A leucine on a target strand offered its backbone to the first strand of a 70-residue minibinder, whose helix lay against a neighbouring surface. The target was a peptidase S24/S26A/S26B/S26C domain-containing protein from Pseudomonadota. All complexes described here were modelled, and all binding outcomes were predicted from them rather than measured.

Target sequence: MQVPRYDLHASAGHGSVVHSEQIVDHWAFRSEWIRNALGVSAKDLALISVKGDSMEPTLTSGDMILVDIRNGRIEDNAIYVLQHDGDLLVKRIQRKLDGTVTVISDNKQYDSEVLNRAGAAALRVVGRVVWSGRRM

Starting binder, which served as the first lead: MPEIFFPGEPEPNLKAAKERAEIKMKRILMNGVSRIAYVGYRDPKNPKIIRLAKFRVTKKDGKIEVKLLN

The predicted pose of the binder on its target:
Amino acid sequence: MQVPRYDLHASAGHGSVVHSEQIVDHWAFRSEWIRNALGVSAKDLALISVKGDSMEPTLTSGDMILVDIRNGRIEDNAIYVLQHDGDLLVKRIQRKLDGTVTVISDNKQYDSEVLNRAGAAALRVVGRVVWSGRRM
Amino acid sequence: MPEIFFPGEPEPNLKAAKERAEIKMKRILMNGVSRIAYVGYRDPKNPKIIRLAKFRVTKKDGKIEVKLLN
């Protein structure tokens, strides 16, 4: 095995054991790549797994996403992680100059929701998705 | 319930890892919610070994509580 990884889904109960050869490559290499390719410091990111199918085909359940958590603002049209009743949701946000937003599931089986300025301001935003990866 | 991993340079020790989980979750955790967060830290006996700390982070009455899980 060239580079072992943390198992961010299934490592519940493994609080103390990590392979000695493995995560230097994961942390160090990805931090430099993150800064160079994404223009974001690794310290400003969170890594979260995707669950469910509402963002298919863009994101599939089991995908990993890097989320920029520097602030909770919707600054551009992008994919965001939102909070609702303690749950995390991944949605595409399209905003207009008047402050309204549309909350979009890329899976067309799910409805979009249009929010006025007050509703948009009430969104609980974790951050912006800046990268995704899929274990093949 | 999705779990959150905070990547980047491992913290020098478990205490620093706990502090990072507290700081990073303060903005994003809703009051009344608990969530699992992972932070990497260096093994105290061998700093070349990086351990993954698993925390339950709870926000109640505006205060953050961080509990190490096994």

In the first step, Glu3Asp + Arg27Phe + Ala53Arg, predicted binding suffered greatly. Arg27, on the binder's helix, had hydrogen-bonded to the backbone of target Ile69, Val125 and Val126, which a phenyl ring cannot do. No reliable pose emerged, plausibly for that reason, since the other two positions had made little or no contact.

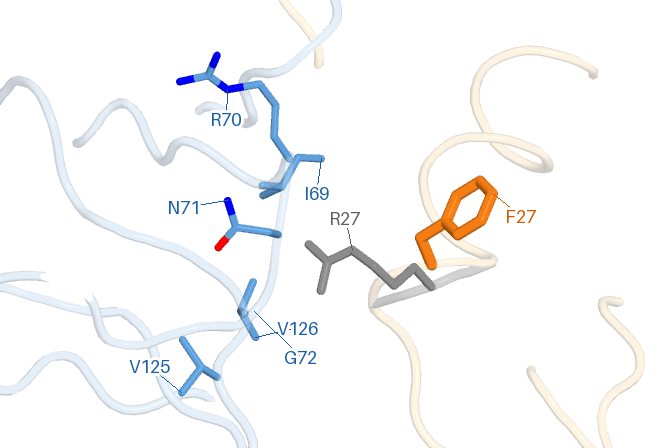
Arg27Phe is shown near target Ile69, Val125 and Val126, with the old side chain gray, the new one orange and target residues blue. The close-ups each come from a single predicted structure, whose polar contacts are dashed; the text follows the consensus of the predictions, so the two can differ.

Against the current lead, Lys24Leu + Arg27Tyr + Leu52Arg was computed to be far weaker. The binder could not be placed with confidence. Both helix replacements removed flexible donors to the target backbone, including the amine of binder Lys24 that had reached target Lys43.

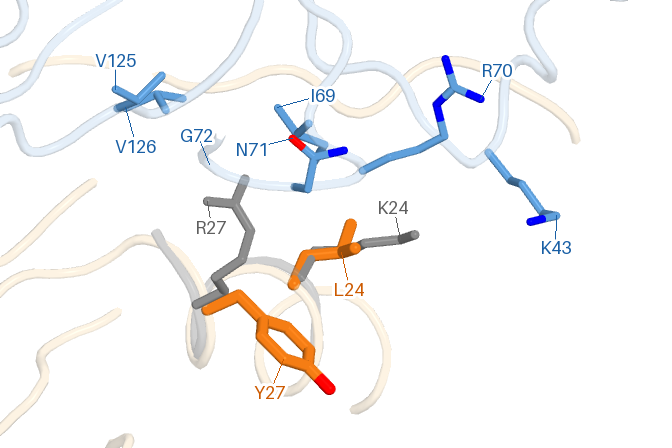
Arg27Tyr and Lys24Leu are laid onto the earlier pose, beside target Lys43, Ile69 and Val126.

The Phe5Ile + Lys24Leu variant was predicted to bind the target worse. Phe5, on the binder's first strand, had rested against target Tyr6, Leu8, Trp27 and Leu47. Its ring and the Lys24 amine were removed together, so the uncertain pose could not be blamed on either alone.

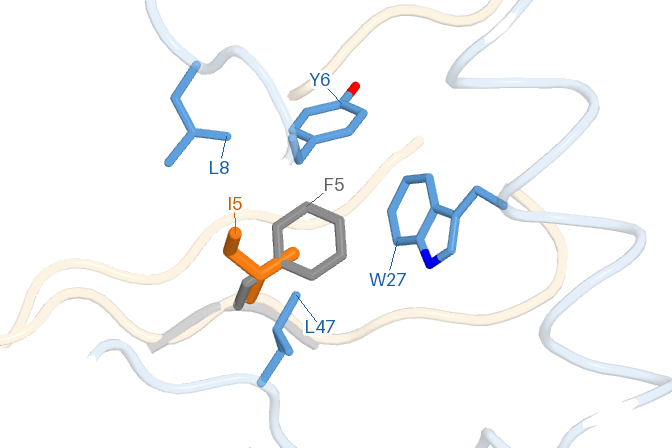
Phe5Ile is shown with target Tyr6, Leu8, Trp27 and Leu47.

Relative to the current lead, Ile28Val + Ile50Tyr + Leu52Phe was expected to bind far worse. Binder Ile28 had touched target Val126, while third-strand Ile50 and Leu52 had met target Ile23 and Tyr6. Shrinking the first and enlarging the others may have spoiled the fit, and no dependable pose remained.

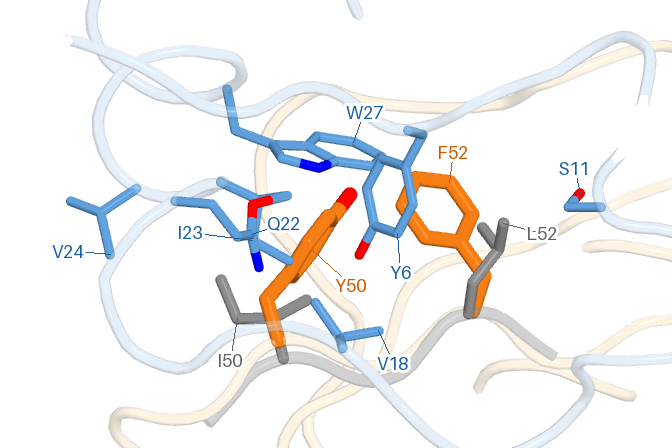
Leu52Phe and Ile50Tyr are overlaid on the earlier pose, near target Tyr6 and Ile23.

For Pro7Phe + Leu52Thr + Lys54Arg, modelled binding was on par with the current lead, which was kept. Unlike proline, Phe7 had a backbone NH, and this binder loop residue now hydrogen-bonded to the backbone of target Leu45. In a shifted pose it reached target Phe29, Ile34 and Leu66, but binder position 52 lost target Tyr6, perhaps offsetting the gain.

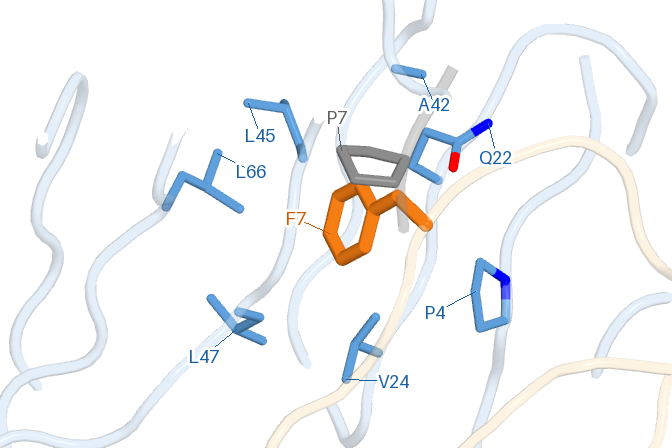
Pro7Phe is shown with target Leu45, Leu47 and Leu66.

With Phe5Ile + Pro7Val, binding was expected to stay level, and the pair was not adopted. Binder Val7 also bonded to the backbone of target Leu45. The smaller Ile5 kept its backbone bond to target Leu47 but gave up Leu8 and Trp27, suggesting an even trade.

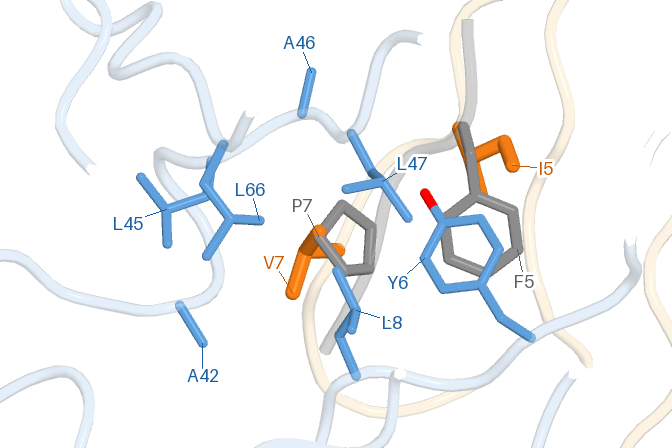
Pro7Val and Phe5Ile appear beside target Tyr6, Leu45 and Leu47.

In the case of Gly8Trp + Arg27Met + Ile28Ser, predicted binding suffered severely. No convincing pose was found. Methionine could not supply arginine's hydrogen bonds, serine offered little hydrophobic surface to target Val126, and tryptophan added bulk where the binder's loop had only grazed the target.

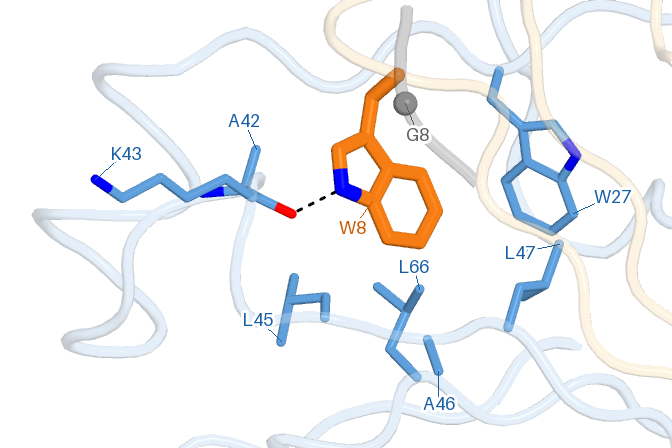
Gly8Trp is shown near target Trp27, Ala42 and Leu45.

Compared with the current lead, Phe5Leu + Pro10Ile + Arg51Ser was modelled as weaker. Binder Leu5 held only target Leu47, and loop residue 10 also lost target Trp27. Thinner packing was a plausible cause, as binder position 51 made no lasting contact in either form.

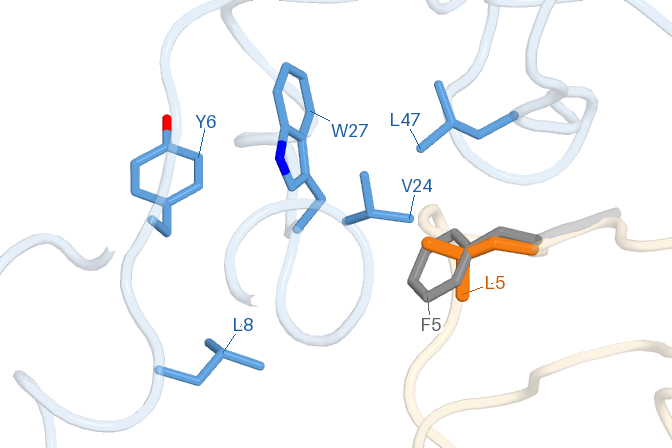
Phe5Leu appears among target Tyr6, Leu8, Trp27 and Leu47.

The Phe5Trp + Gly8Ile + Val33Thr variant bound far worse in the prediction. Its pose was uncertain. A larger ring beside target Leu47, a stiffer binder loop or a more polar neighbour for target Gly86 could each have contributed.

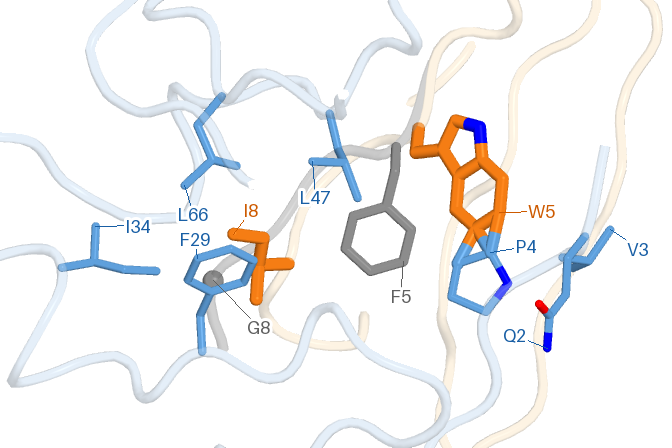
Phe5Trp and Gly8Ile are shown with target Phe29, Ile34 and Leu47.

Relative to the current lead, Glu3Ile + Gly8Phe + Asn70Thr was predicted to bind worse. These binder positions had scarcely met the target, so contacts did not explain the loss of a reliable pose. The loop may have needed glycine's flexibility.

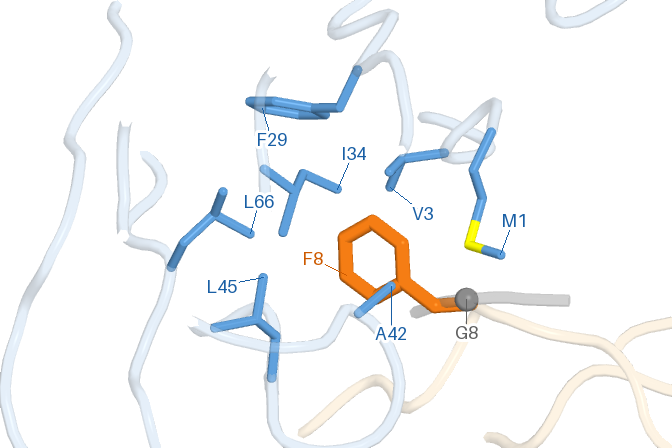
Gly8Phe appears near target Phe29, Ala42 and Leu45.

For Pro2Phe + Arg35Trp, computed binding was stronger, and this variant became the current lead. Binder Pro2 had touched only target Leu88, whereas Phe2 covered Gly86, Asp87 and Leu88. Trp35, on the binder's second strand, gave up arginine's hydrogen bond to target Gly86 but stayed against Leu88. Together the rings probably buried that leucine better.

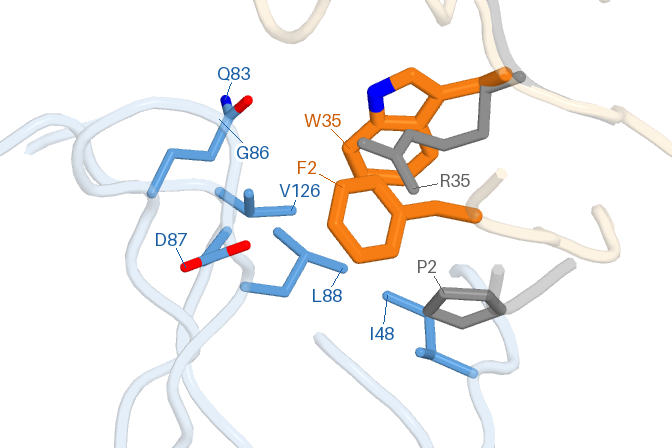
Arg35Trp and Pro2Phe are shown with target Gly86, Asp87 and Leu88.

With Glu9Leu + Arg27Thr, binding was expected to fall sharply. Binder Glu9 had no persistent contact, whereas Arg27 by now also bonded to the backbone of target Asn71. Threonine was presumably too short to sustain that network, and no trustworthy pose resulted.

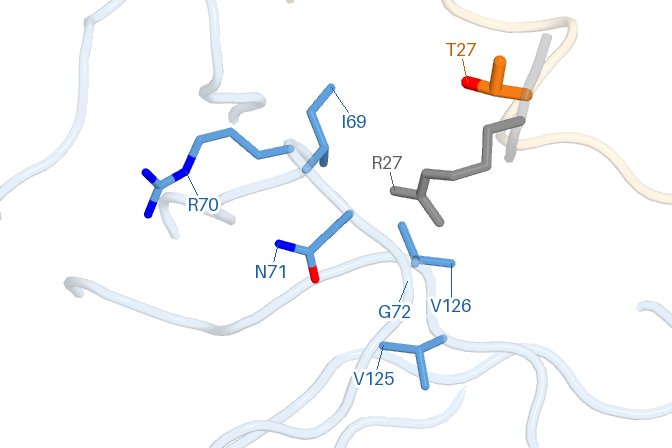
Arg27Thr appears beside target Ile69, Asn71, Val125 and Val126.

As for Phe6Tyr + Lys48Leu, predicted binding suffered heavily. Binder Phe6 had nestled against target Ala46 and Ile69, which Tyr6 merely brushed, perhaps because its hydroxyl suited that nonpolar patch poorly. Binder loop residue 48 also lost its hydrogen bonding to target Ser20, so the cause remained ambiguous.

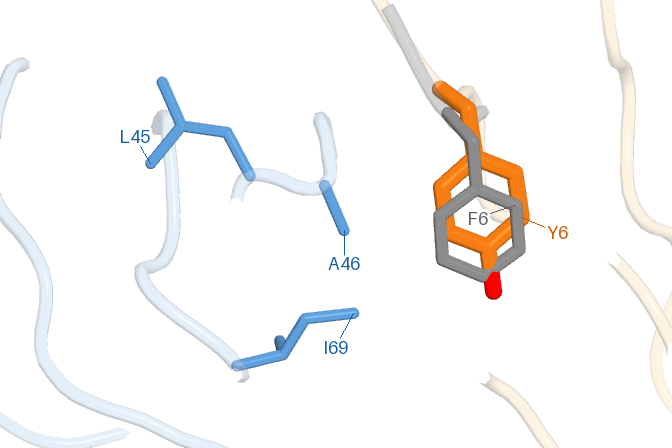
Phe6Tyr is shown with target Leu45, Ala46 and Ile69.

Against the current lead, Pro7Ile + Ile28Leu was computed to be much weaker. Binder Ile7 gained the backbone bond to target Leu45, but the pose shifted, Leu28 lost target Ile69, and binder Arg27 lost its bond to target Asn71. Disturbance at the helix may have outweighed the gain at the loop.

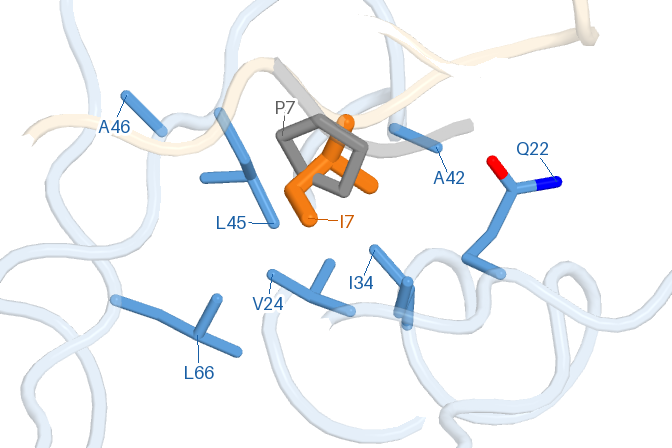
Pro7Ile appears near target Ala42, Leu45 and Ala46.

The Phe5Ile + Leu52Arg variant was predicted to bind better and was carried forward. Binder Ile5 lost target Leu8 but kept its backbone bond to Leu47, and its branched side chain is a type that favors strands. Binder Leu52 had by then lost steady contact, whereas Arg52 reached target Ile23, and the shifted pose brought binder Met30 against target Arg124. Both replacements had appeared in earlier losing combinations, so context evidently mattered.

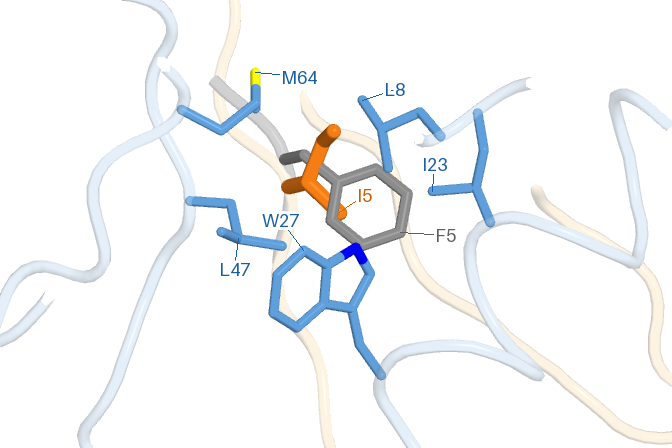
Phe5Ile is shown with target Leu8, Ile23 and Leu47.

Relative to the current lead, Ile4Thr + Gly8Asp + Ile28Met was expected to bind far worse. Binder Ile4 had lain against target Ala46 and Ile48, and binder Ile28 against target Ile69 and Val126. Altering these hydrophobic contacts while charging the loop may explain why no pose was secure.

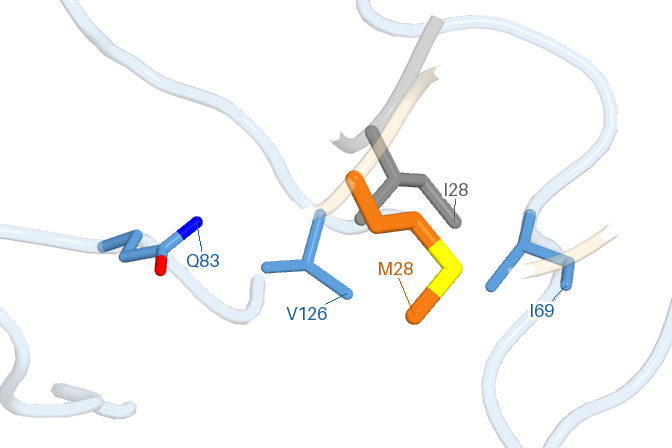
Ile28Met appears beside target Ile69, Gln83 and Val126.

For Pro7Val + Arg20Lys + Glu22Lys, modelled binding was stronger, making it the current lead. Binder Val7 traded proline's contact with target Trp27 for Ala42, Ala46 and a backbone bond to Leu45. Neither new helix lysine made steady contact, so valine was the likeliest contributor, although it was never tested alone.

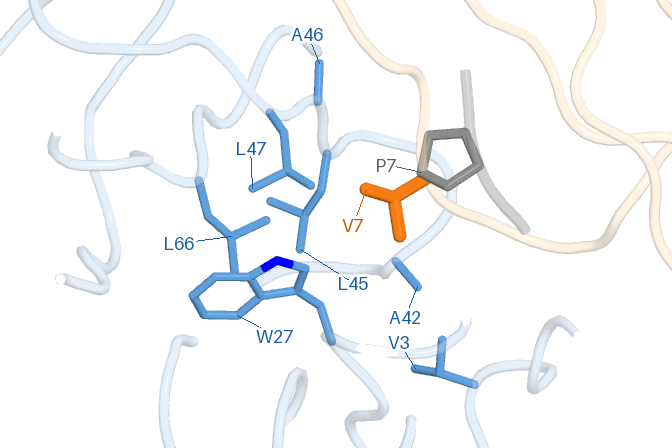
Pro7Val is shown with target Trp27, Ala42, Leu45 and Ala46.

With Lys24Leu + Met30Gly, binding was expected to drop steeply. Binder Leu24 could not replace lysine's bond to target Lys43, and Gly30 hardly reached target Gln83 and Arg124, where methionine had rested. As the pose moved, the binder's helix also lost hydrogen bonds to target Asn71 and Gln83, and binder Lys59 approached the like charge of target Arg124.

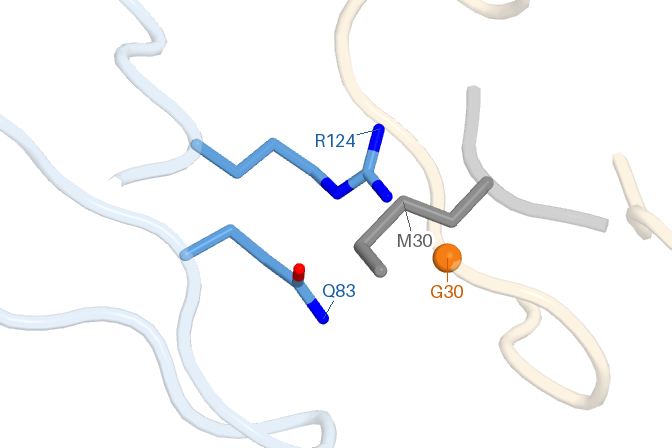
Met30Gly appears beside target Gln83 and Arg124.

The best design overall carried Pro2Phe + Phe5Ile + Pro7Val + Arg20Lys + Glu22Lys + Arg35Trp + Leu52Arg. It had a confidently modelled interface and was predicted to bind far better than the starting binder.

Final sequence: MFEIIFVGEPEPNLKAAKEKAKIKMKRILMNGVSWIAYVGYRDPKNPKIIRRAKFRVTKKDGKIEVKLLN

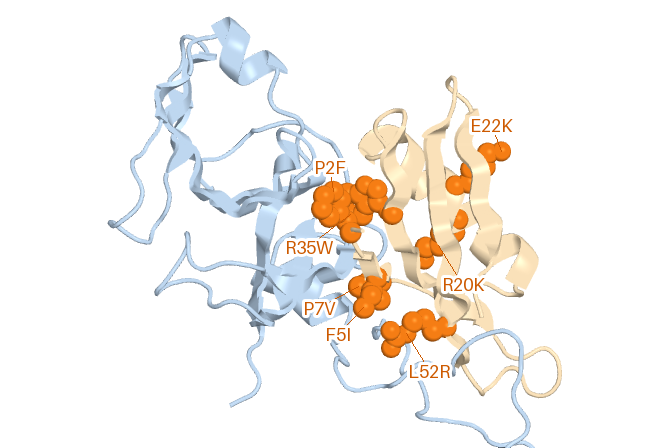
The whole final complex is shown with the target pale blue, the binder pale orange and side chains that differ from the start as orange spheres.

The predictions favored a binder whose backbone paired with target Leu47 and Leu45, here through Ile5 and Val7, while nonpolar binder Ile4 and Phe6 covered target Ala46, Ile48 and Ile69. They also favored aromatic rings at binder positions 2 and 35, around target Leu88. On and just beyond the binder's helix, they preferred the long donors Arg27 and Lys24 for reaching the target backbone, Ile28 against target Ile69 and Val126, and Met30 against target Gln83 and Arg124.

Every variant that replaced binder Gly8, Lys24, Arg27 or Ile28 was predicted to bind worse, as were those that added a hydroxyl at position 4 or 6 or removed the side chain at 30. Because replacements always came in groups, these were inferences about individual positions, but they marked the changes the predictions gave most reason to avoid.